Q: The target is a virion structural protein: MLHNLGTKTTVLSLLPNDVVTATGTGSAVDLAGYEGDMAVILDAEAGGAGITYACKLTEADTSGGSYTDVTDGAFTTTEANTALVEKISVNTNDLKRYIKLSVTVAGGTGAGAVSVTALASKKYGN

The starting minibinder is: SKRIEEEPSTAETEKGERPALTFYVFEDGELLDVIVMPVARNKGLYSEESARAVMEAIAELDFN

Here is the predicted structure of the unmutated complex.
Amino acid sequence: MLHNLGTKTTVLSLLPNDVVTATGTGSAVDLAGYEGDMAVILDAEAGGAGITYACKLTEADTSGGSYTDVTDGAFTTTEANTALVEKISVNTNDLKRYIKLSVTVAGGTGAGAVSVTALASKKYGN
Amino acid sequence: SKRIEEEPSTAETEKGERPALTFYVFEDGELLDVIVMPVARNKGLYSEESARAVMEAIAELDFN
Repeated sequence: MLHNLGTKTTVLSLLPNDVVTATGTGSAVDLAGYEGDMAVILDAEAGGAGITYACKLTEADTSGGSYTDVTDGAFTTTEANTALVEKISVNTNDLKRYIKLSVTVAGGTGAGAVSVTALASKKYGN
Repeated sequence: SKRIEEEPSTAETEKGERPALTFYVFEDGELLDVIVMPVARNKGLYSEESARAVMEAIAELDFN
């Protein structure tokens, strides 16, 4: 019982909580070892006057490879200077091994903090 | 009878301490899991909207 504490849900940081000033990506996240549905949660602050954030998942077969958009892996683009919390669900069985969060900042230099976090199930958990 | 409680907290990152929410997952009064999720809310350090989204996500995961 104590040995299983904290093993049922794995938290994967796709974009660490920090101010996002410019278009970029998070680090590649290796999905080997996970299966089934994965919830991905965007939490974005208002970015400043005229600023929008557009976040999406991308995938590749290798960590340094060519990333392409995940089907149905895009979050709603924030309205200008407007916060957004949004959850999407993707199935890890339908994804390539590596994913990256892509964030596009439009309208200037962003001033809002943005985080994107996934909740995933281990293949070997239970 | 799973019960989830949340509270504002902080998480250490490469760029220092950041706002977070801590979720305590209980089953029959026993602590089953502790989940710390960084959130992007600076004022107030957390939001009810973020907490609800995470709780819904946790409920959707298959723990069986």

A: Nothing here is measured in a lab; every structure and every effect is a computed prediction.

Q: In the first round, would Glu49→Pro likely compromise the binder's hold on the target?

A: Yes, the hold is predicted to weaken. Glu49, in the binder's helix, rests against the target's Val85, and with proline the binder has no reliable placement. Proline lacks a backbone amide hydrogen and may disturb the helix. The starting design remains the reference, the best so far, on which each round builds.

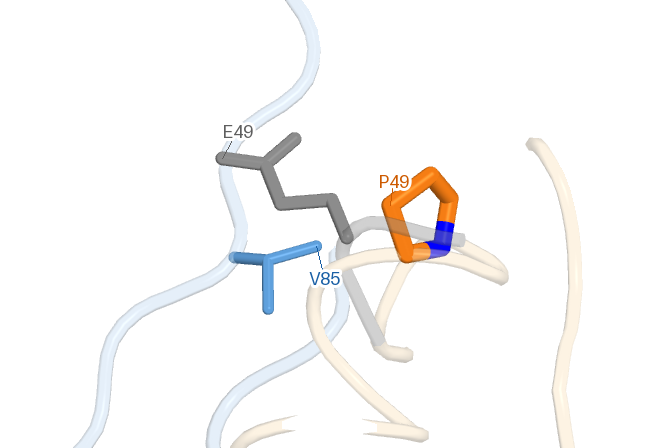
Glu49→Pro overlaid on the earlier pose near the target's Val85, with the old side chain gray, the new one orange and target residues blue. The close-ups each come from a single predicted structure, whose polar contacts are dashed; only those that persist from model to model count as bonds in the text.

Q: Can Tyr46→Asn with Ala53→Leu be regarded as beneficial?

A: Yes, the pair is predicted to help, and both enter the reference. In the helix, Tyr46 has no steady contact, whereas asparagine lies against the target's Val85. Ala53 only grazes the target's Val85 and Lys87, while leucine packs on both and on Glu86. The longer nonpolar side chain plausibly fills a gap, though either change could be responsible.

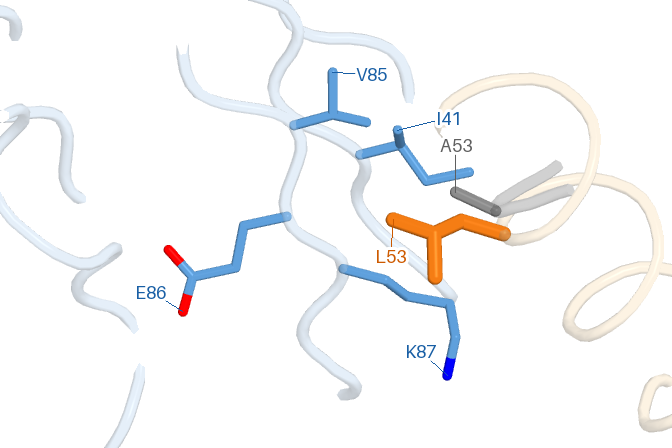
Ala53→Leu beside the target's Ile41, Val85, Glu86 and Lys87.

Q: Should I worry about Leu32→Glu, Glu49→Gln and Phe63→Met together?

A: Yes, binding is predicted to worsen, so the reference stays. Strand residue Leu32 and helix residue Phe63 have no steady target contact, while Glu49 touches the target's Val85. The variant's position is uncertain, and the contacts don't reveal why.

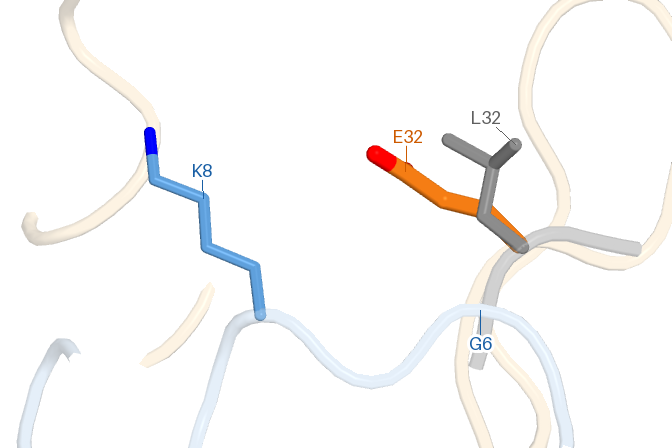
Leu32→Glu near the target's Gly6 and Lys8.

Q: Would the binder bind better or worse after Lys15→Asn and Asp62→Val?

A: Better, by prediction, and both are kept. Loop residue Lys15 forms a salt bridge with the target's Asp18. Asparagine gives that up but stays against Asp18 and hydrogen-bonds to the backbone of the target's Pro16 and Asn17, which suggests a short amide suits this loop. Helix position 62 touches the target only lightly either way, though its contribution can't be separated.

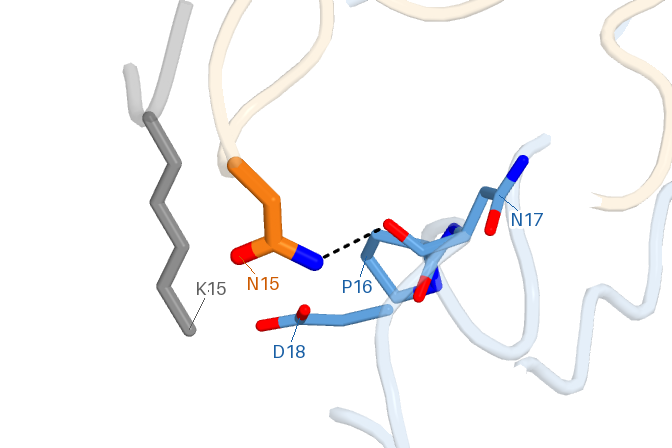
Lys15→Asn with the target's Pro16, Asn17 and Asp18.

Q: Would Arg41→Glu, Asn42→His and Leu53→Met loosen the hold?

A: Yes, probably, and they are dropped. In the binder's loop, Arg41 pairs with the target's Asp18, and both Arg41 and Asn42 make backbone hydrogen bonds to its Glu45. Neither replacement keeps a steady contact, perhaps partly because glutamate is repelled by these acids. Met53 packs where leucine does, but the binder shifts and its Asn15 loses its hydrogen bonds.

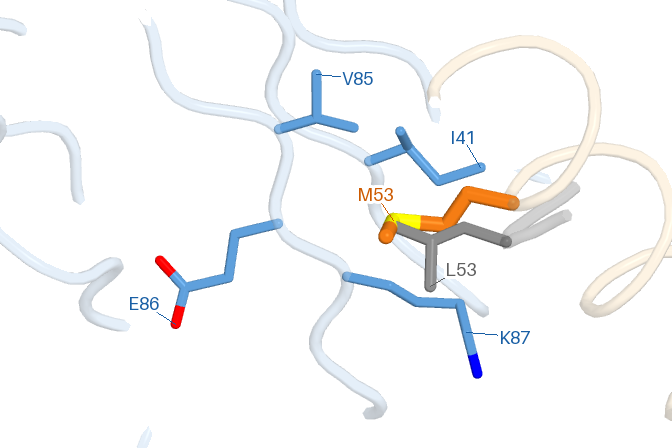
Leu53→Met beside the target's Ile41, Val85, Glu86 and Lys87.

Q: Does Val36→Trp benefit engagement of the target?

A: No, it is predicted to be strongly detrimental, and valine stays. This strand residue brushes the target's Leu2, His3 and Val11. With tryptophan no dependable arrangement emerges, possibly because the large ring has no room.

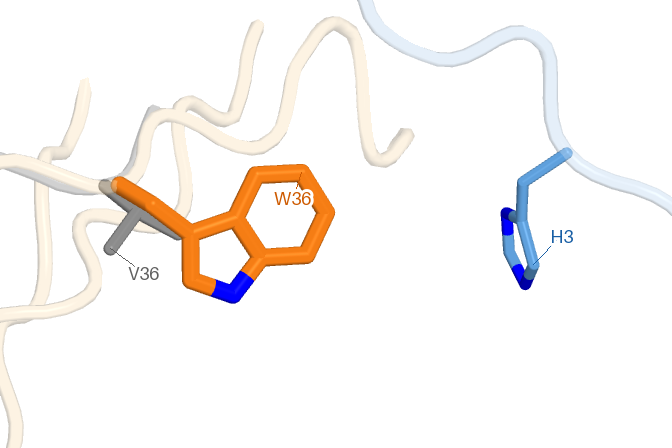
Val36→Trp near the target's His3.

Q: Might Asn15→Phe with Glu49→Pro wreck binding?

A: Yes, predicted binding is far worse, and neither is kept. The binder has no convincing placement. Phenylalanine's side chain cannot make asparagine's hydrogen bonds to the target's Pro16 and Asn17, and proline at 49 has already hurt on its own, so both may contribute.

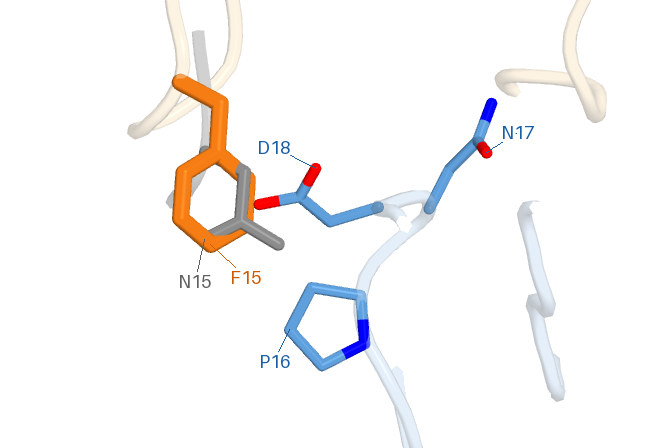
Asn15→Phe with the target's Pro16, Asn17 and Asp18.

Q: Is binding better or worse after Ala11→Ile, Arg41→Asn and Ala57→Lys?

A: Much worse, as modelled, so the reference holds. Strand residue Ala11 skims the target's Leu2, helix residue Ala57 sits near its Ala39, Lys87 and Leu119, and Arg41 pairs with its Asp18. Crowding or the loss of that charge pair could matter, but the variant's position is too uncertain to say.

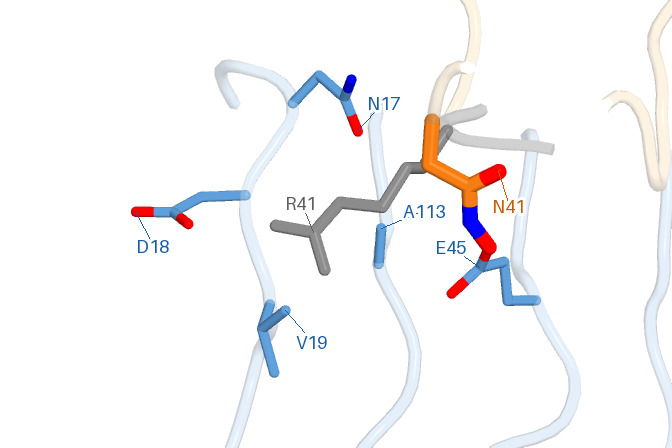
Arg41→Asn near the target's Asn17, Asp18 and Glu45.

Q: Would Arg41→His, Ser47→Ala and Val54→Ile compromise the hold?

A: Unlikely; it is predicted to tighten, and all three join the reference. His41 gives up arginine's salt bridge with the target's Asp18, and packs on and hydrogen-bonds to its Glu45, while the binder's Asn42 loses its backbone bond there. In the helix, position 47 has no steady contact either way, and Ile54 lies on the target's Ile41 as valine does. No single change can take the credit, but the salt bridge appears dispensable.

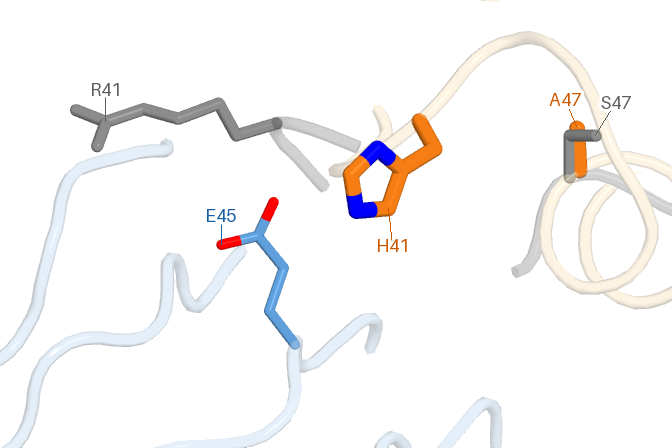
Arg41→His and Ser47→Ala near the target's Glu45, with the old binder overlaid on the new pose.

Q: Can Ser50→Ala be counted as beneficial?

A: Yes, the predicted gain is large, and it is carried forward. Ser50, in the helix, hydrogen-bonds to the target's Asp43, whereas alanine only grazes Asp43 and Val85. The binder's His41 now packs on Asp43 and makes a backbone hydrogen bond with it. Removing the hydroxyl may free Asp43 for a better partner, and alanine also favors helices.

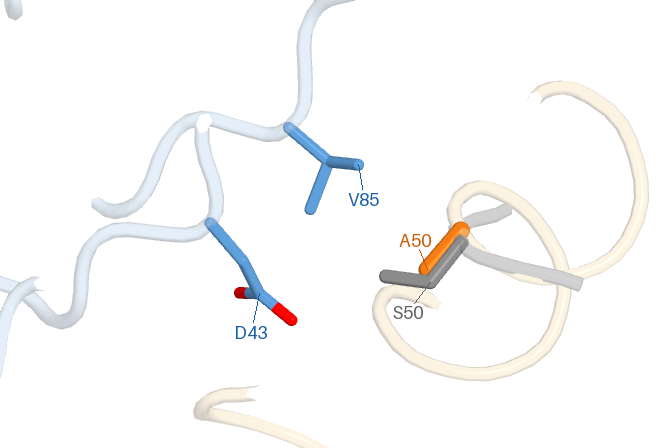
Ser50→Ala beside the target's Asp43 and Val85.

Q: Should Met37→Ala with Leu61→Ile worry me?

A: Yes, binding is expected to weaken, and both are discarded. Strand residue Met37 covers the target's Val11 and Thr117, while alanine hardly reaches Val11. In the helix, Leu61 packs on the target's Asp37 and Leu119; isoleucine keeps Leu119 but trades Asp37 for Thr9 and Ala120. Lost packing at binder position 37 is a plausible cause, though untested alone.

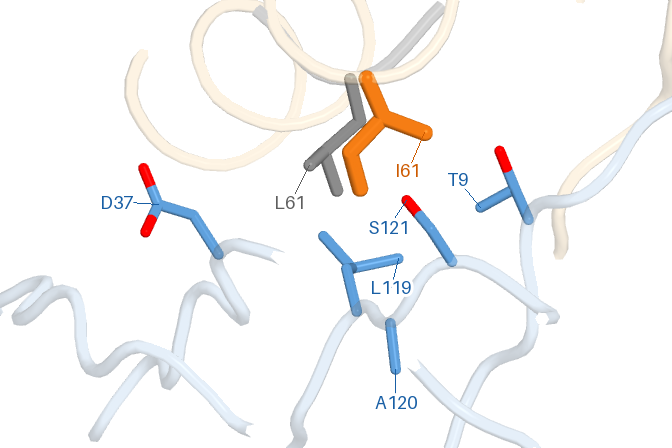
Leu61→Ile among the target's Thr9, Asp37, Leu119, Ala120 and Ser121.

Q: Would it bind better or worse with Arg18→Lys, Pro38→Ser and Ala57→Met?

A: Far worse, in the prediction, and none is kept. Strand residue Arg18 hydrogen-bonds to the backbone of the target's Asn17 and pairs with its Asp18. Pro38, on another strand, makes a backbone hydrogen bond to the target's Thr117, and Ala57 touches only lightly. The variant finds no trustworthy position. Lysine's fewer hydrogen-bond donors, serine's flexibility or methionine's bulk could each be involved.

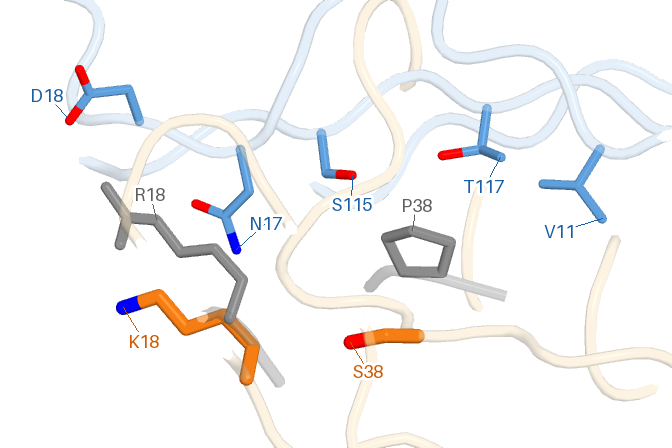
Arg18→Lys and Pro38→Ser overlaid on the earlier pose near the target's Asn17, Asp18 and Thr117.

Q: Would Glu56→Leu weaken the hold?

A: Unlikely; the predicted hold stays about the same, and the reference keeps glutamate. This helix residue forms a salt bridge with the target's Lys87, while leucine makes no steady contact. The bridge seems to add little, as is common for charge pairs exposed to water.

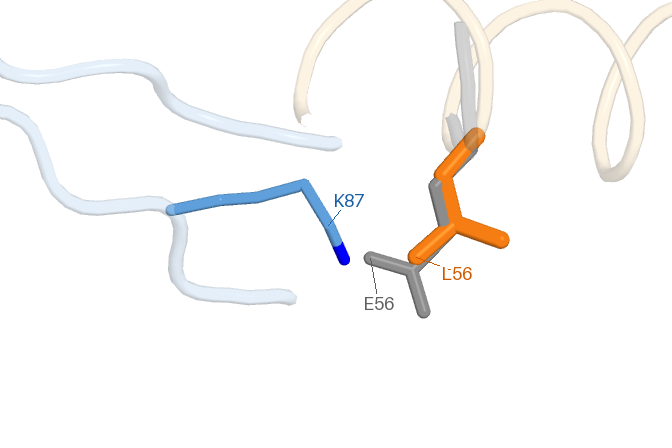
Glu56→Leu near the target's Lys87.

Q: Is Leu61→Ser beneficial?

A: No, it is predicted to be detrimental, so leucine stays. Serine hydrogen-bonds to the target's Thr9 and Ser121 but gives up leucine's packing on Asp37 and Leu119. The new bonds apparently don't make up for that nonpolar cover.

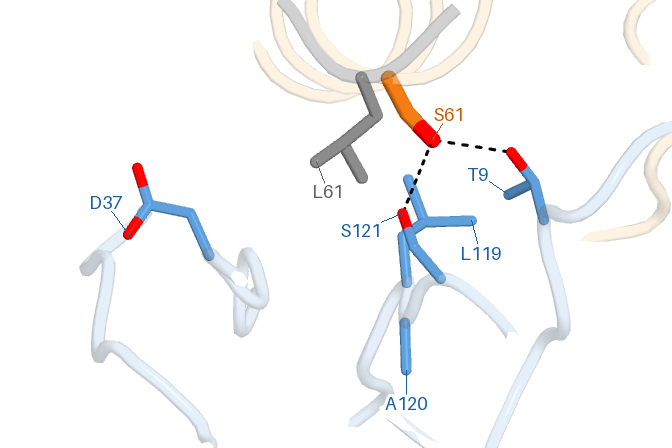
Leu61→Ser among the target's Thr9, Asp37, Leu119 and Ser121.

Q: Is there reason to worry about Ile35→Val with Glu60→Tyr?

A: Yes, predicted binding falls, and the pair is dropped. Strand position 35 brushes the target's Thr9, Val11 and Leu119 either way. Helix residue Glu60 grazes the target's Lys87, whereas tyrosine packs on and hydrogen-bonds to its Asp37. Despite that added contact, the binder's Pro38 loses its backbone bond to the target's Thr117, which may matter more.

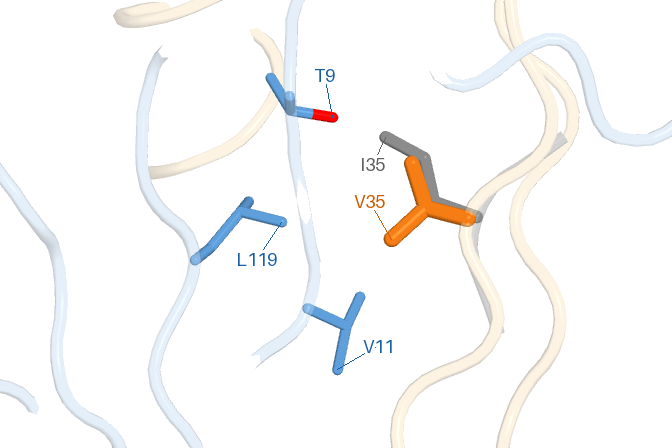
Ile35→Val beside the target's Thr9, Val11 and Leu119.

Q: Is binding better or worse after Asn46→Glu and Leu61→Glu?

A: Much worse, as computed, and the reference stands. Asn46 lightly touches the target's Ala83 and Val85, while glutamate puts a negative charge near its Asp43, and the binder's His41 loses its hydrogen bonds to that residue. Glu61 bonds to the target's Ser121 but gives up leucine's packing. Repulsion and lost packing probably both contribute.

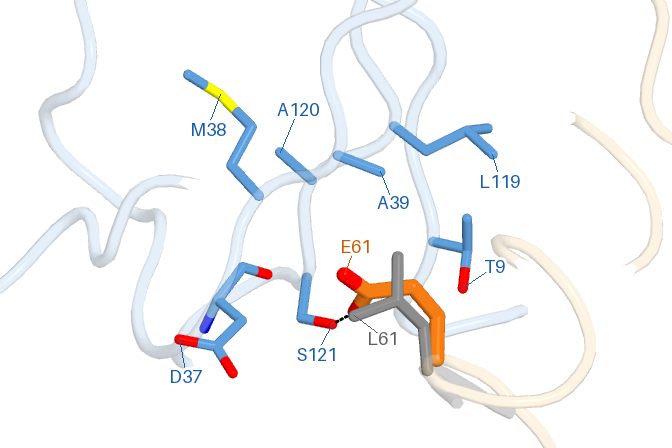
Leu61→Glu among the target's Thr9, Asp37, Leu119 and Ser121.

Q: Would Met37→Leu with Glu56→Leu compromise the hold?

A: Yes, a large loss is predicted, and neither is kept. Leu37 still packs on the target's Val11 and Thr117 and adds Leu119, but the backbone bond of the binder's Pro38 moves from the target's Thr117 to Ser115, and His41 loses its backbone bond and packing with the target's Asp43. Leu56 again gives up the salt bridge. Since that made little difference alone, suspicion falls on Leu37, whose branched shape may displace the strand.

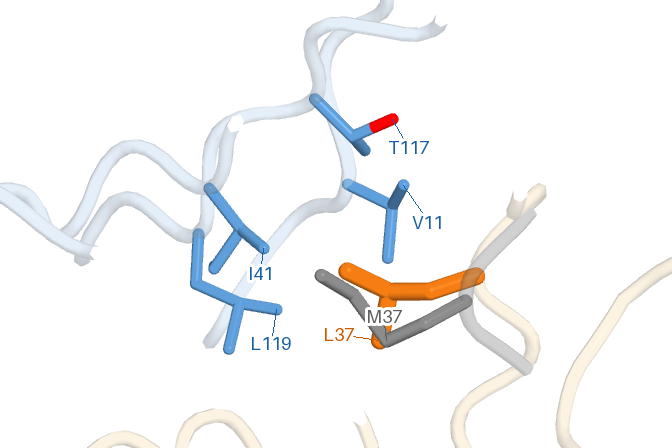
Met37→Leu beside the target's Val11, Ile41, Thr117 and Leu119.

Q: Which design is best overall?

A: The reference established by Ser50→Ala, which is predicted to bind far better than the start, with a confidently modelled interface. It also carries Lys15→Asn, Arg41→His, Tyr46→Asn, Ser47→Ala, Ala53→Leu, Val54→Ile and Asp62→Val.

Its sequence is: SKRIEEEPSTAETENGERPALTFYVFEDGELLDVIVMPVAHNKGLNAEEAARLIMEAIAELVFN

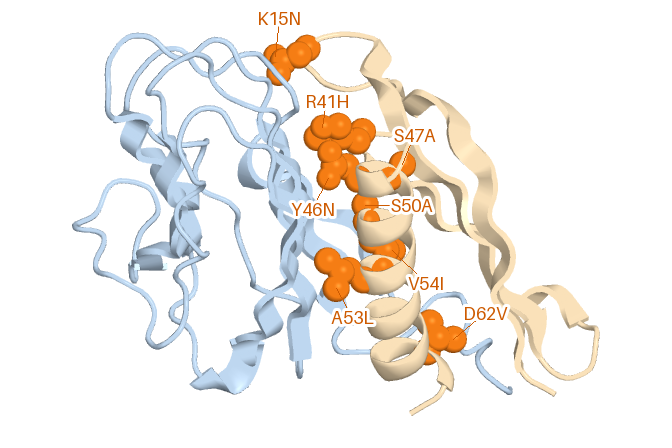
The whole final complex, with the target pale blue, the binder pale orange and side chains that differ from the start as orange spheres.

Q: What does this target want from a binder?

A: The predictions favor hydrogen bonding at the target's loops and nonpolar packing on its strands. The binder's Asn15 and Arg18 engage the target's Pro16, Asn17 and Asp18, while His41 meets Asp43 and Glu45, with a small, nonpolar Ala50 nearby. On the target's strands, they favor the binder's flexible Met37 over Val11 and Thr117, Pro38 with its backbone bond to Thr117, Leu53 over Val85 to Lys87, Ile54 on Ile41, and Leu61 on Leu119. The salt bridge from the binder's Glu56 looks optional.

They disfavor proline at binder position 49, tryptophan at 36 and a polar residue at 61. With less certainty, since these come in combinations, they also disfavor acids at 41 or 46, alanine or leucine at 37, and long side chains at 57.